How can a small protein grip a helical surface where oily side chains lie among charged ones? Covering nonpolar groups is generally favorable, but covering a charge is costly unless it finds a partner. The site considered here, on the HTH-type transcriptional regulator MtrR from Bacillota, poses this problem to a nanobody. No binding measurements enter this account; every structure and effect is predicted.

Target sequence: MKKEEKTGLTKERILLAAMEEFGEKGYAAASLNNICAAGIPKGLLYHNYENKDALYLACVKQSFSVLMNCLQEKGGDGGLQEYMEARLLFFRENKKEARLFFETLLQPPAALSEQITELKKEFDEWNRSLYRRLLSGITLRKGVTQEAAMEYFTLMQSMFNGYFSSPACSGMPFTDIVKAHETKLSVFLDYMLYGMAERGEKE

Starting nanobody: EVQLVESGGGLVQAGGSLGLSCSASGLTLSKNITGWYRQAPGKQREFVARIFSSGGTKYADTVKGRFTISRDNAKNTVYLQMNSLKPEDTAVYYCSSLNLGWELYWGQGTLVTVSS

Here is the predicted structure of the unmutated complex.
């Protein structure tokens, strides 16, 4: 086995053990000692990863990779329904990765926020592409530009995530926060595209 | 009230074919992720096939190429065509449907027995 292949397999083994620990406990409660107790020698861990933060960011990168694969399996050209279905299946079939993803979205470690933003960049671009596609399939009201609609979606997304990161949700178990976030996201995106009021036909 | 009702189970010889159906009331299958799971005696329930709201499909590796899932929107019914059946396919087959509200519904199951 070549040195590069052996190193790659070693990093994968460490990453799997780390994903178990971070995915179960989150950043703050996770410990490198627990990862080592799961069968990773301490010297091997530190040879491959400088510290807890480096290992956490590697797990976060893997979580985004799994998410992007789930989104792309649906053809990548679907509408709101298919996007929300892909997110739902990501959560149900990849619970550890999904927990990390939602932690970075709603409760990120403050010291790592810039690095997390960089790792999230591809997903953010996917979302913007989706919103542009959804907007191109509808007729905007007189006086509403596509640029204004994109700004509206961006601002709403920030405020929406901000609510689930706020003290209003501090007493909820994290899994309940995620369920509420995902079930409301699909409804609110529909409301933003099509409105809430039933419109009568003109005579 | 939501109901999922499976039918079409029975006894079939190895190498044979069988068609299952799942009729729904109280929900619209074309707006959900709907699929088939199976549970053999003494084993855990396992994924077989699913059909997305778009009509896209996914299969477990063990049935790919032999089973086909389809949906008739007008009849609000999902089908599982099972070909080249093996004794290992013997199980109770369950229809399930999952909406974006994270509500998961199950049918009561239909028994498929594949004799060697």
């Amino acid at each position: 086995m070549k040195k590069e292949e052996k190193t790659g397999l070693t990093k994968e083994r460490i990453l799997l053990a780390a994903m178990e620990e971070f995915g179960e406990k989150g950043y703050a409660a996770a410990s490198l000692n627990n990862i080592c107790a799961a069968g990773i020698p301490k010297g091997l861990l530190y040879h491959n990863y400088e510290n807890k933060d480096a290992l956490y960011l590697a797990c976060v990168k893997q979580s985004f990779s799994v998410l992007m694969n789930c989104l792309q399996e649906k053809g990548g050209d679907g509408g709101l329904q298919e996007y929300m279905e892909a997110r739902l299946l990501f959560f149900r079939e990849n619970k550890k990765e999904a927990r990390l993803f939602f932690e970075t979205l709603l409760q990120p470690p403050a010291a790592l926020s810039e690095q997390i933003t960089e790792l999230k960049k591809e997903f953010d671009e996917w979302n913007r592409s989706l919103y542009r596609r959804l907007l191109s399939g509808i007729t905007l009201r007189k006086g509403v530009t596509q640029e204004a609609a994109m700004e509206y979606f961006t601002l709403m997304q920030s405020m929406f995530n901000g609510y689930f990161s706020s003290p209003a949700c501090s007493g909820m178990p994290f899994t309940d926060i995620v369920k509420a976030h995902e079930t409301k996201l699909s409804v609110f995106l529909d409301y933003m595209l099509y409105g809430m009021a039933e419109r009568g036909e003109k005579e | 009230e939501v109901q999922l009702v499976e039918s079409g189970g029975g006894l079939v010889q190895a190498g044979g074919s069988l068609g299952l159906s799942c009729s729904a009331s109280g929900l619209t299958l074309s707006k959900n992720i709907t699929g088939w799971y199976r549970q053999a005696p003494g084993k855990q329930r396992e994924f077989v096939a699913r059909i997305f709201s778009s009509g896209g499909t996914k299969y477990a590796d063990t049935v790919k190429g032999r089973f086909t899932i389809s949906r008739d929107n007008a009849k609000n019914t999902v089908y599982l065509q099972m070909n080249s059946l093996k004794p290992e396919d013997t199980a109770v087959y369950y229809c399930s449907s999952l909406n974006l509200g994270w509500e998961l519904y199950w049918g009561q199951g239909t028994l498929v027995t594949v004799s060697s």

Numbering runs sequentially along each chain, without an antibody scheme. Each round mutates the reference, meaning the best design so far, and is judged against it.

Problem: Is the L100->F variant predicted to bind the target more weakly than the reference, or more strongly?

Solution: Much more weakly, most likely. The binder's L100, in CDR3, rests against target Q81, M84 and E85. With phenylalanine, no reliable complex is predicted. A rigid ring may not fit where the branched leucine does.

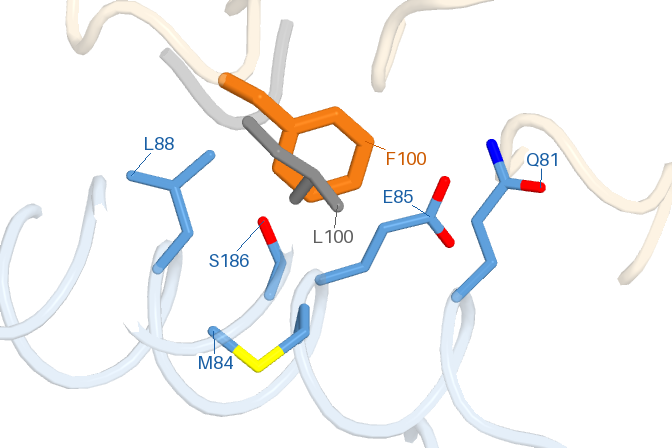
L100->F near target Q81, M84 and E85, with the old side chain gray, the new one orange and target residues blue. Each close-up shows one of several predicted models, with close polar atoms joined by dashes; the text counts only contacts that most of the models share.

Problem: Is G101->K deleterious to predicted binding?

Solution: No, it is predicted to be neutral. Glycine and lysine alike only graze target K179 and T183 from CDR3, so the added charge finds no partner. Elsewhere, binder F52 loses contact with target K74. The reference stands.

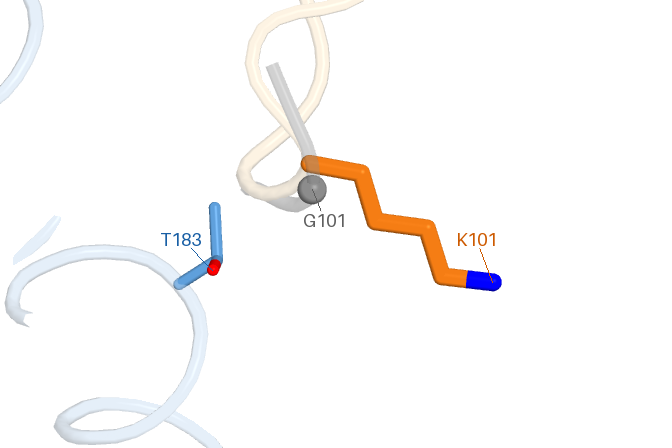
G101->K beside target T183.

Problem: Rate S53->Y as positive, negative or null for predicted affinity.

Solution: Strongly negative, most likely. The binder's S53, in CDR2, touches target Q81 and hydrogen-bonds to target E85, using its backbone as well. The variant has no dependable docking position, perhaps because tyrosine is too bulky for this close polar contact.

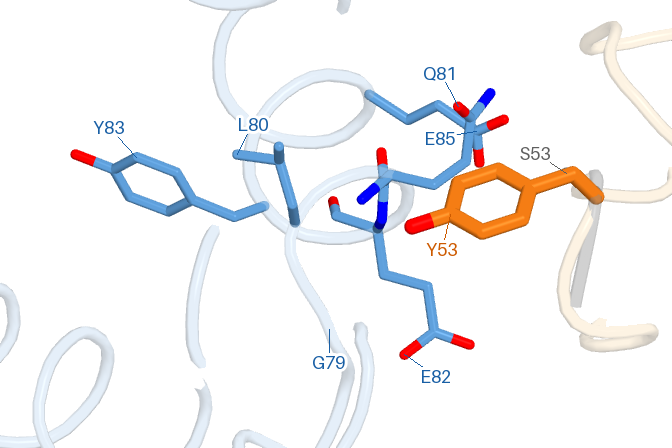
S53->Y laid onto the reference pose, near target Q81, E82 and E85.

Problem: Would the S53->E + K58->Y + L100->R variant be expected to bind less well than the reference?

Solution: Yes, far weaker binding is predicted, with no clear placement on the target. The mutations put an acid beside target E85, remove CDR2's salt bridge from K58 to target E73, and replace a packing leucine with a charge. Any of these could be responsible.

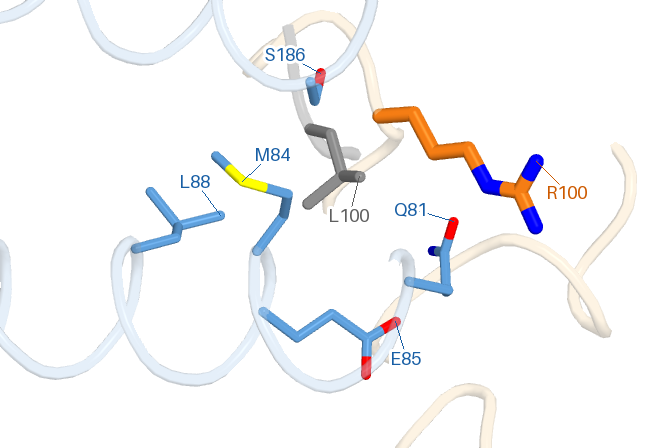
L100->R laid onto the reference pose, near target Q81, M84 and E85.

Problem: Is the L104->E variant predicted to bind more weakly or more strongly?

Solution: More strongly, most likely. The binder's L104, in CDR3, only brushes target R92, whereas glutamate forms a salt bridge with it. Turning a marginal contact into a charge pair plausibly explains the gain. This variant becomes the reference.

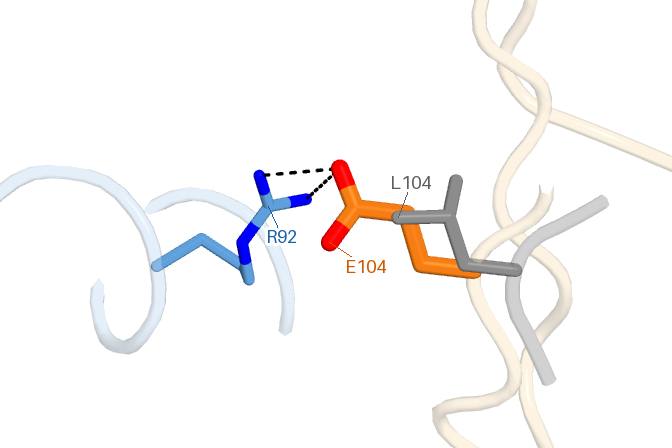
L104->E beside target R92.

Problem: Is L98->H deleterious to predicted binding?

Solution: Yes, it is predicted to be. The binder's L98, in CDR3, lies against target L88 and R92. Histidine keeps the first contact and trades packing on R92 for a hydrogen bond. That bond apparently does not repay the loss of leucine's nonpolar fit, so L98 stays.

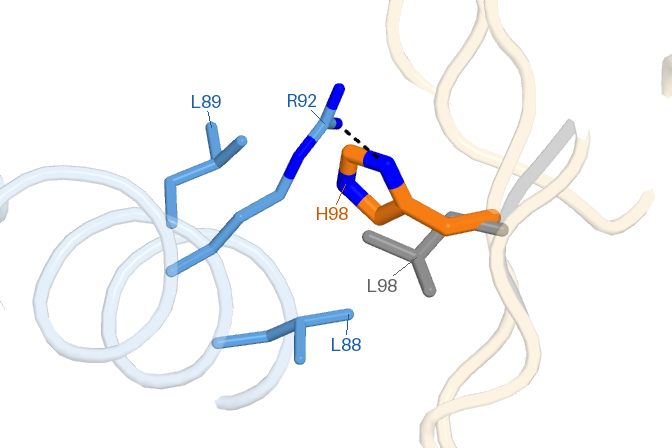
L98->H among target L88, L89 and R92.

Problem: Rate K31->R + F52->R + K58->S as positive, negative or null for predicted affinity.

Solution: Positive, most likely, and all three mutations join the reference. In CDR1, R31 keeps the backbone hydrogen bond to target Q81. In CDR2, R52 lies along target K74 and L89 as phenylalanine did, while adding salt bridges to target E82 and E85 and hydrogen bonds to the backbone of K74 and E82. Binder S58 gives up the salt bridge to target E73.

Elsewhere, binder S54 gains a hydrogen bond to target E82, and binder W102 loses touch with target V178. Arginine's mix of a nonpolar stem and a charged tip looks well suited to position 52, but this round cannot apportion the credit.

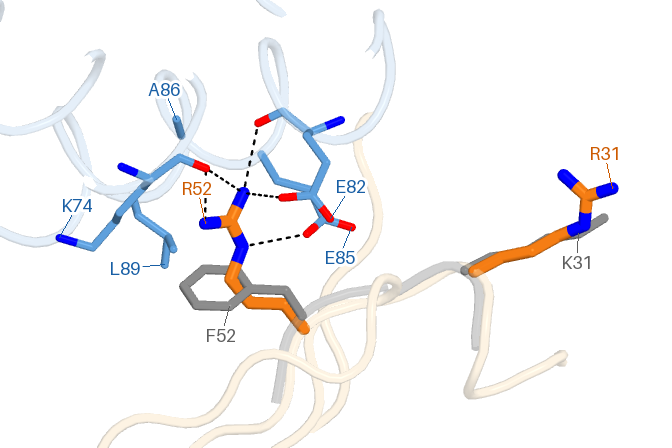
F52->R and K31->R, with target K74, E82, E85 and L89.

Problem: Would the W102->F variant be expected to bind less well than the reference?

Solution: Yes, weaker binding is predicted. The binder's W102, in CDR3, spans target L88, F91, K179, E182 and T183. Phenylalanine retains these contacts except for T183, which suggests that the larger ring system covers this patch better.

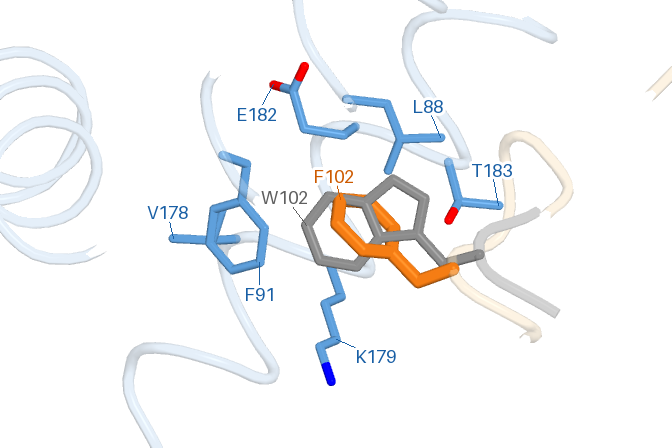
W102->F among target L88, F91, K179, E182 and T183.

Problem: Is the I33->D + R52->K + L98->K variant predicted to bind more weakly or more strongly?

Solution: Much more weakly, most likely; no credible complex emerges. The binder's I33, in CDR1, sits against target E85 and L89, where aspartate could face both repulsion and burial. Lysine offers fewer hydrogen-bond donors than arginine at 52 and brings a like charge near target R92 at 98. Their separate costs are unknown.

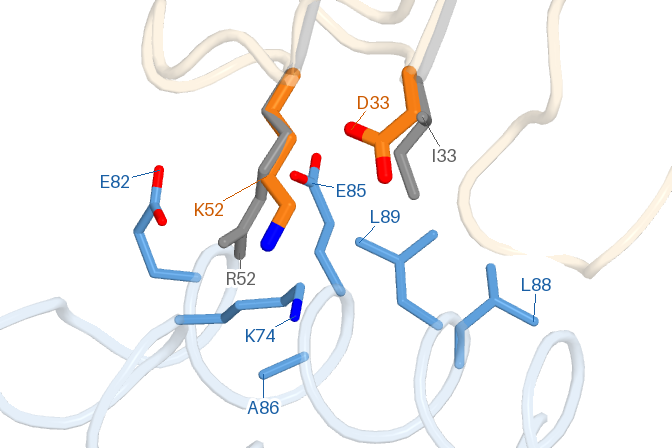
R52->K and I33->D laid onto the reference pose, near target K74, E82, E85 and L89.

Problem: Is L100->S deleterious to predicted binding?

Solution: Yes, severely so in the prediction. Leucine's packing against target M84 and E85 disappears, and serine merely skims target T183. A new hydrogen bond from binder S53 to target Q81 does not compensate. Together with the phenylalanine result, this suggests that position 100 needs nonpolar bulk of a particular shape.

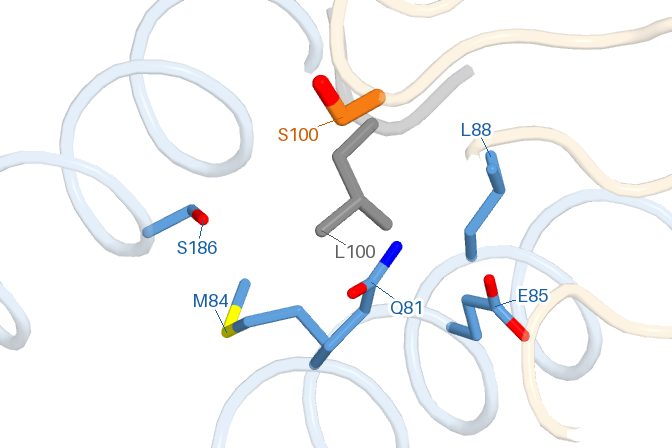
L100->S near target Q81, M84 and E85.

Problem: Rate R52->N as positive, negative or null for predicted affinity.

Solution: Negative, most likely. The short, neutral asparagine hardly reaches target E85 and loses arginine's salt bridges, hydrogen bonds and packing. Binder S54 also loses its hydrogen bond to target E82. This single mutation supports a real contribution from R52, probably through both reach and charge.

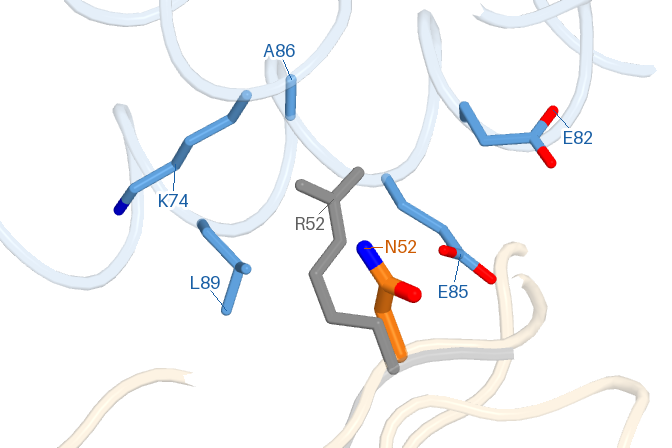
R52->N near target K74, E82, E85 and L89.

Problem: Would the S53->N + S54->V + E104->D variant be expected to bind less well than the reference?

Solution: Yes, much weaker binding is expected, and the binder's placement becomes uncertain. Asparagine enlarges the side chain facing target E85, valine lacks a hydroxyl for target E82, and aspartate shortens the reach toward target R92. Modest changes may add up, though one could dominate.

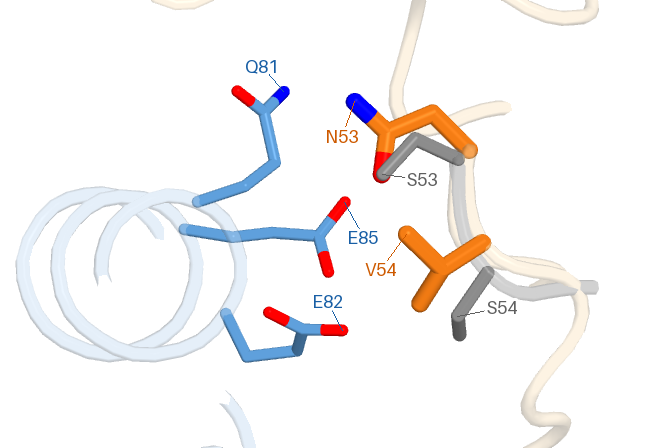
S53->N and S54->V laid onto the reference pose, near target Q81, E82 and E85.

Problem: Is the N32->K + L98->W + G101->W variant predicted to bind more weakly or more strongly?

Solution: Much more weakly, most likely, with no trustworthy bound arrangement. Binder N32, in CDR1, and G101 have only glancing contacts, while L98 already lies against target L88 and R92. Two added tryptophans could crowd CDR3, but the lysine cannot be excluded as a cause.

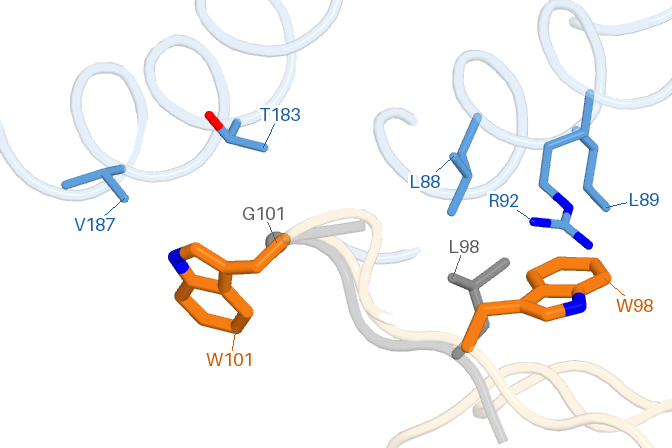
L98->W and G101->W laid onto the reference pose, near target L88, R92 and T183.

Problem: Is S53->Y + L98->Y + E104->F deleterious to predicted binding?

Solution: Yes, it is predicted to be highly deleterious, leaving the docking unresolved. S53->Y was already damaging alone in an earlier reference. The other mutations replace the leucine against target L88 and remove the acid paired with target R92, possibly adding to the harm.

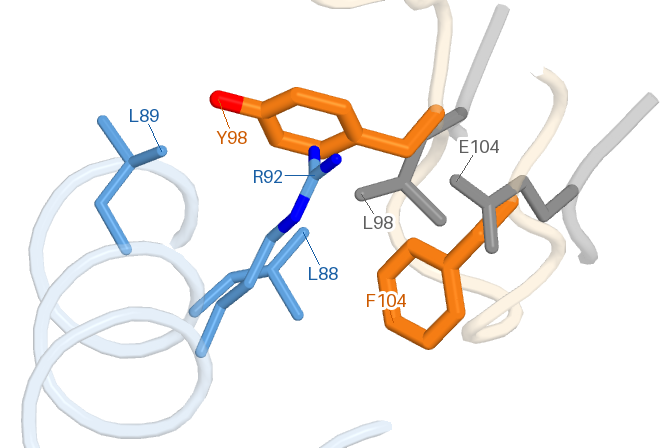
L98->Y and E104->F laid onto the reference pose, near target L88, L89 and R92.

Problem: Rate R52->L + L100->I + W102->R as positive, negative or null for predicted affinity.

Solution: Strongly negative, most likely; no convincing complex forms. Leucine cannot make salt bridges to target E82 and E85, isoleucine shifts the branch point beside target M84, and arginine puts a charge against target L88 and F91. The round does not show whether isoleucine alone would be tolerated.

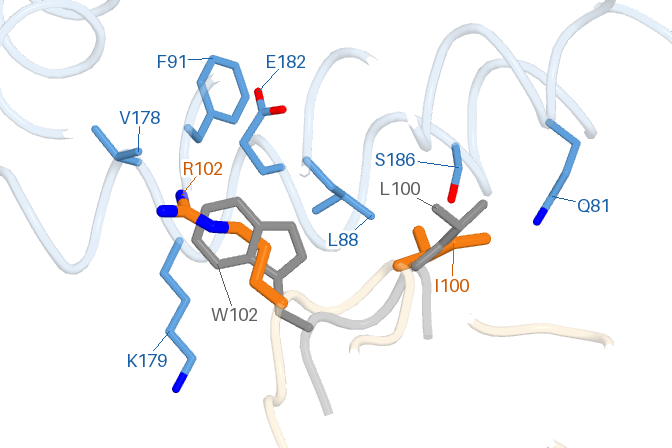
L100->I and W102->R laid onto the reference pose, near target Q81, L88, F91 and E182.

The best design overall carries K31->R + F52->R + K58->S + L104->E. It is predicted to bind far better than the start, with a confidently modelled interface.

Final nanobody: EVQLVESGGGLVQAGGSLGLSCSASGLTLSRNITGWYRQAPGKQREFVARIRSSGGTSYADTVKGRFTISRDNAKNTVYLQMNSLKPEDTAVYYCSSLNLGWEEYWGQGTLVTVSS

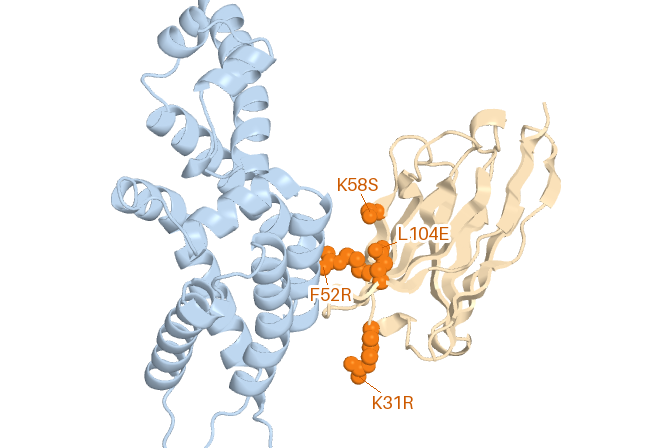
The whole final complex, with the target pale blue, the binder pale orange and side chains that differ from the start as orange spheres.

For this target, the predictions favor fitted nonpolar contacts flanked by complementary charges. The binder's CDR3 does best with leucine at 98 against target L88 and R92, leucine at 100 against target M84 and E85, and tryptophan at 102 over the patch around target F91. Glutamate at binder position 104 pairs with target R92, and arginine at 52 with target E82 and E85. Serine at binder position 53 supplies a compact hydrogen-bond partner for target E85.

Binder I33, S54 and R50, the last paired with target E93, also contribute contacts, though none was tested alone. The predictions argue against bulk at binder position 53, histidine at 98, a ring or a small polar residue at 100, a smaller ring at 102, and a short neutral side chain at 52.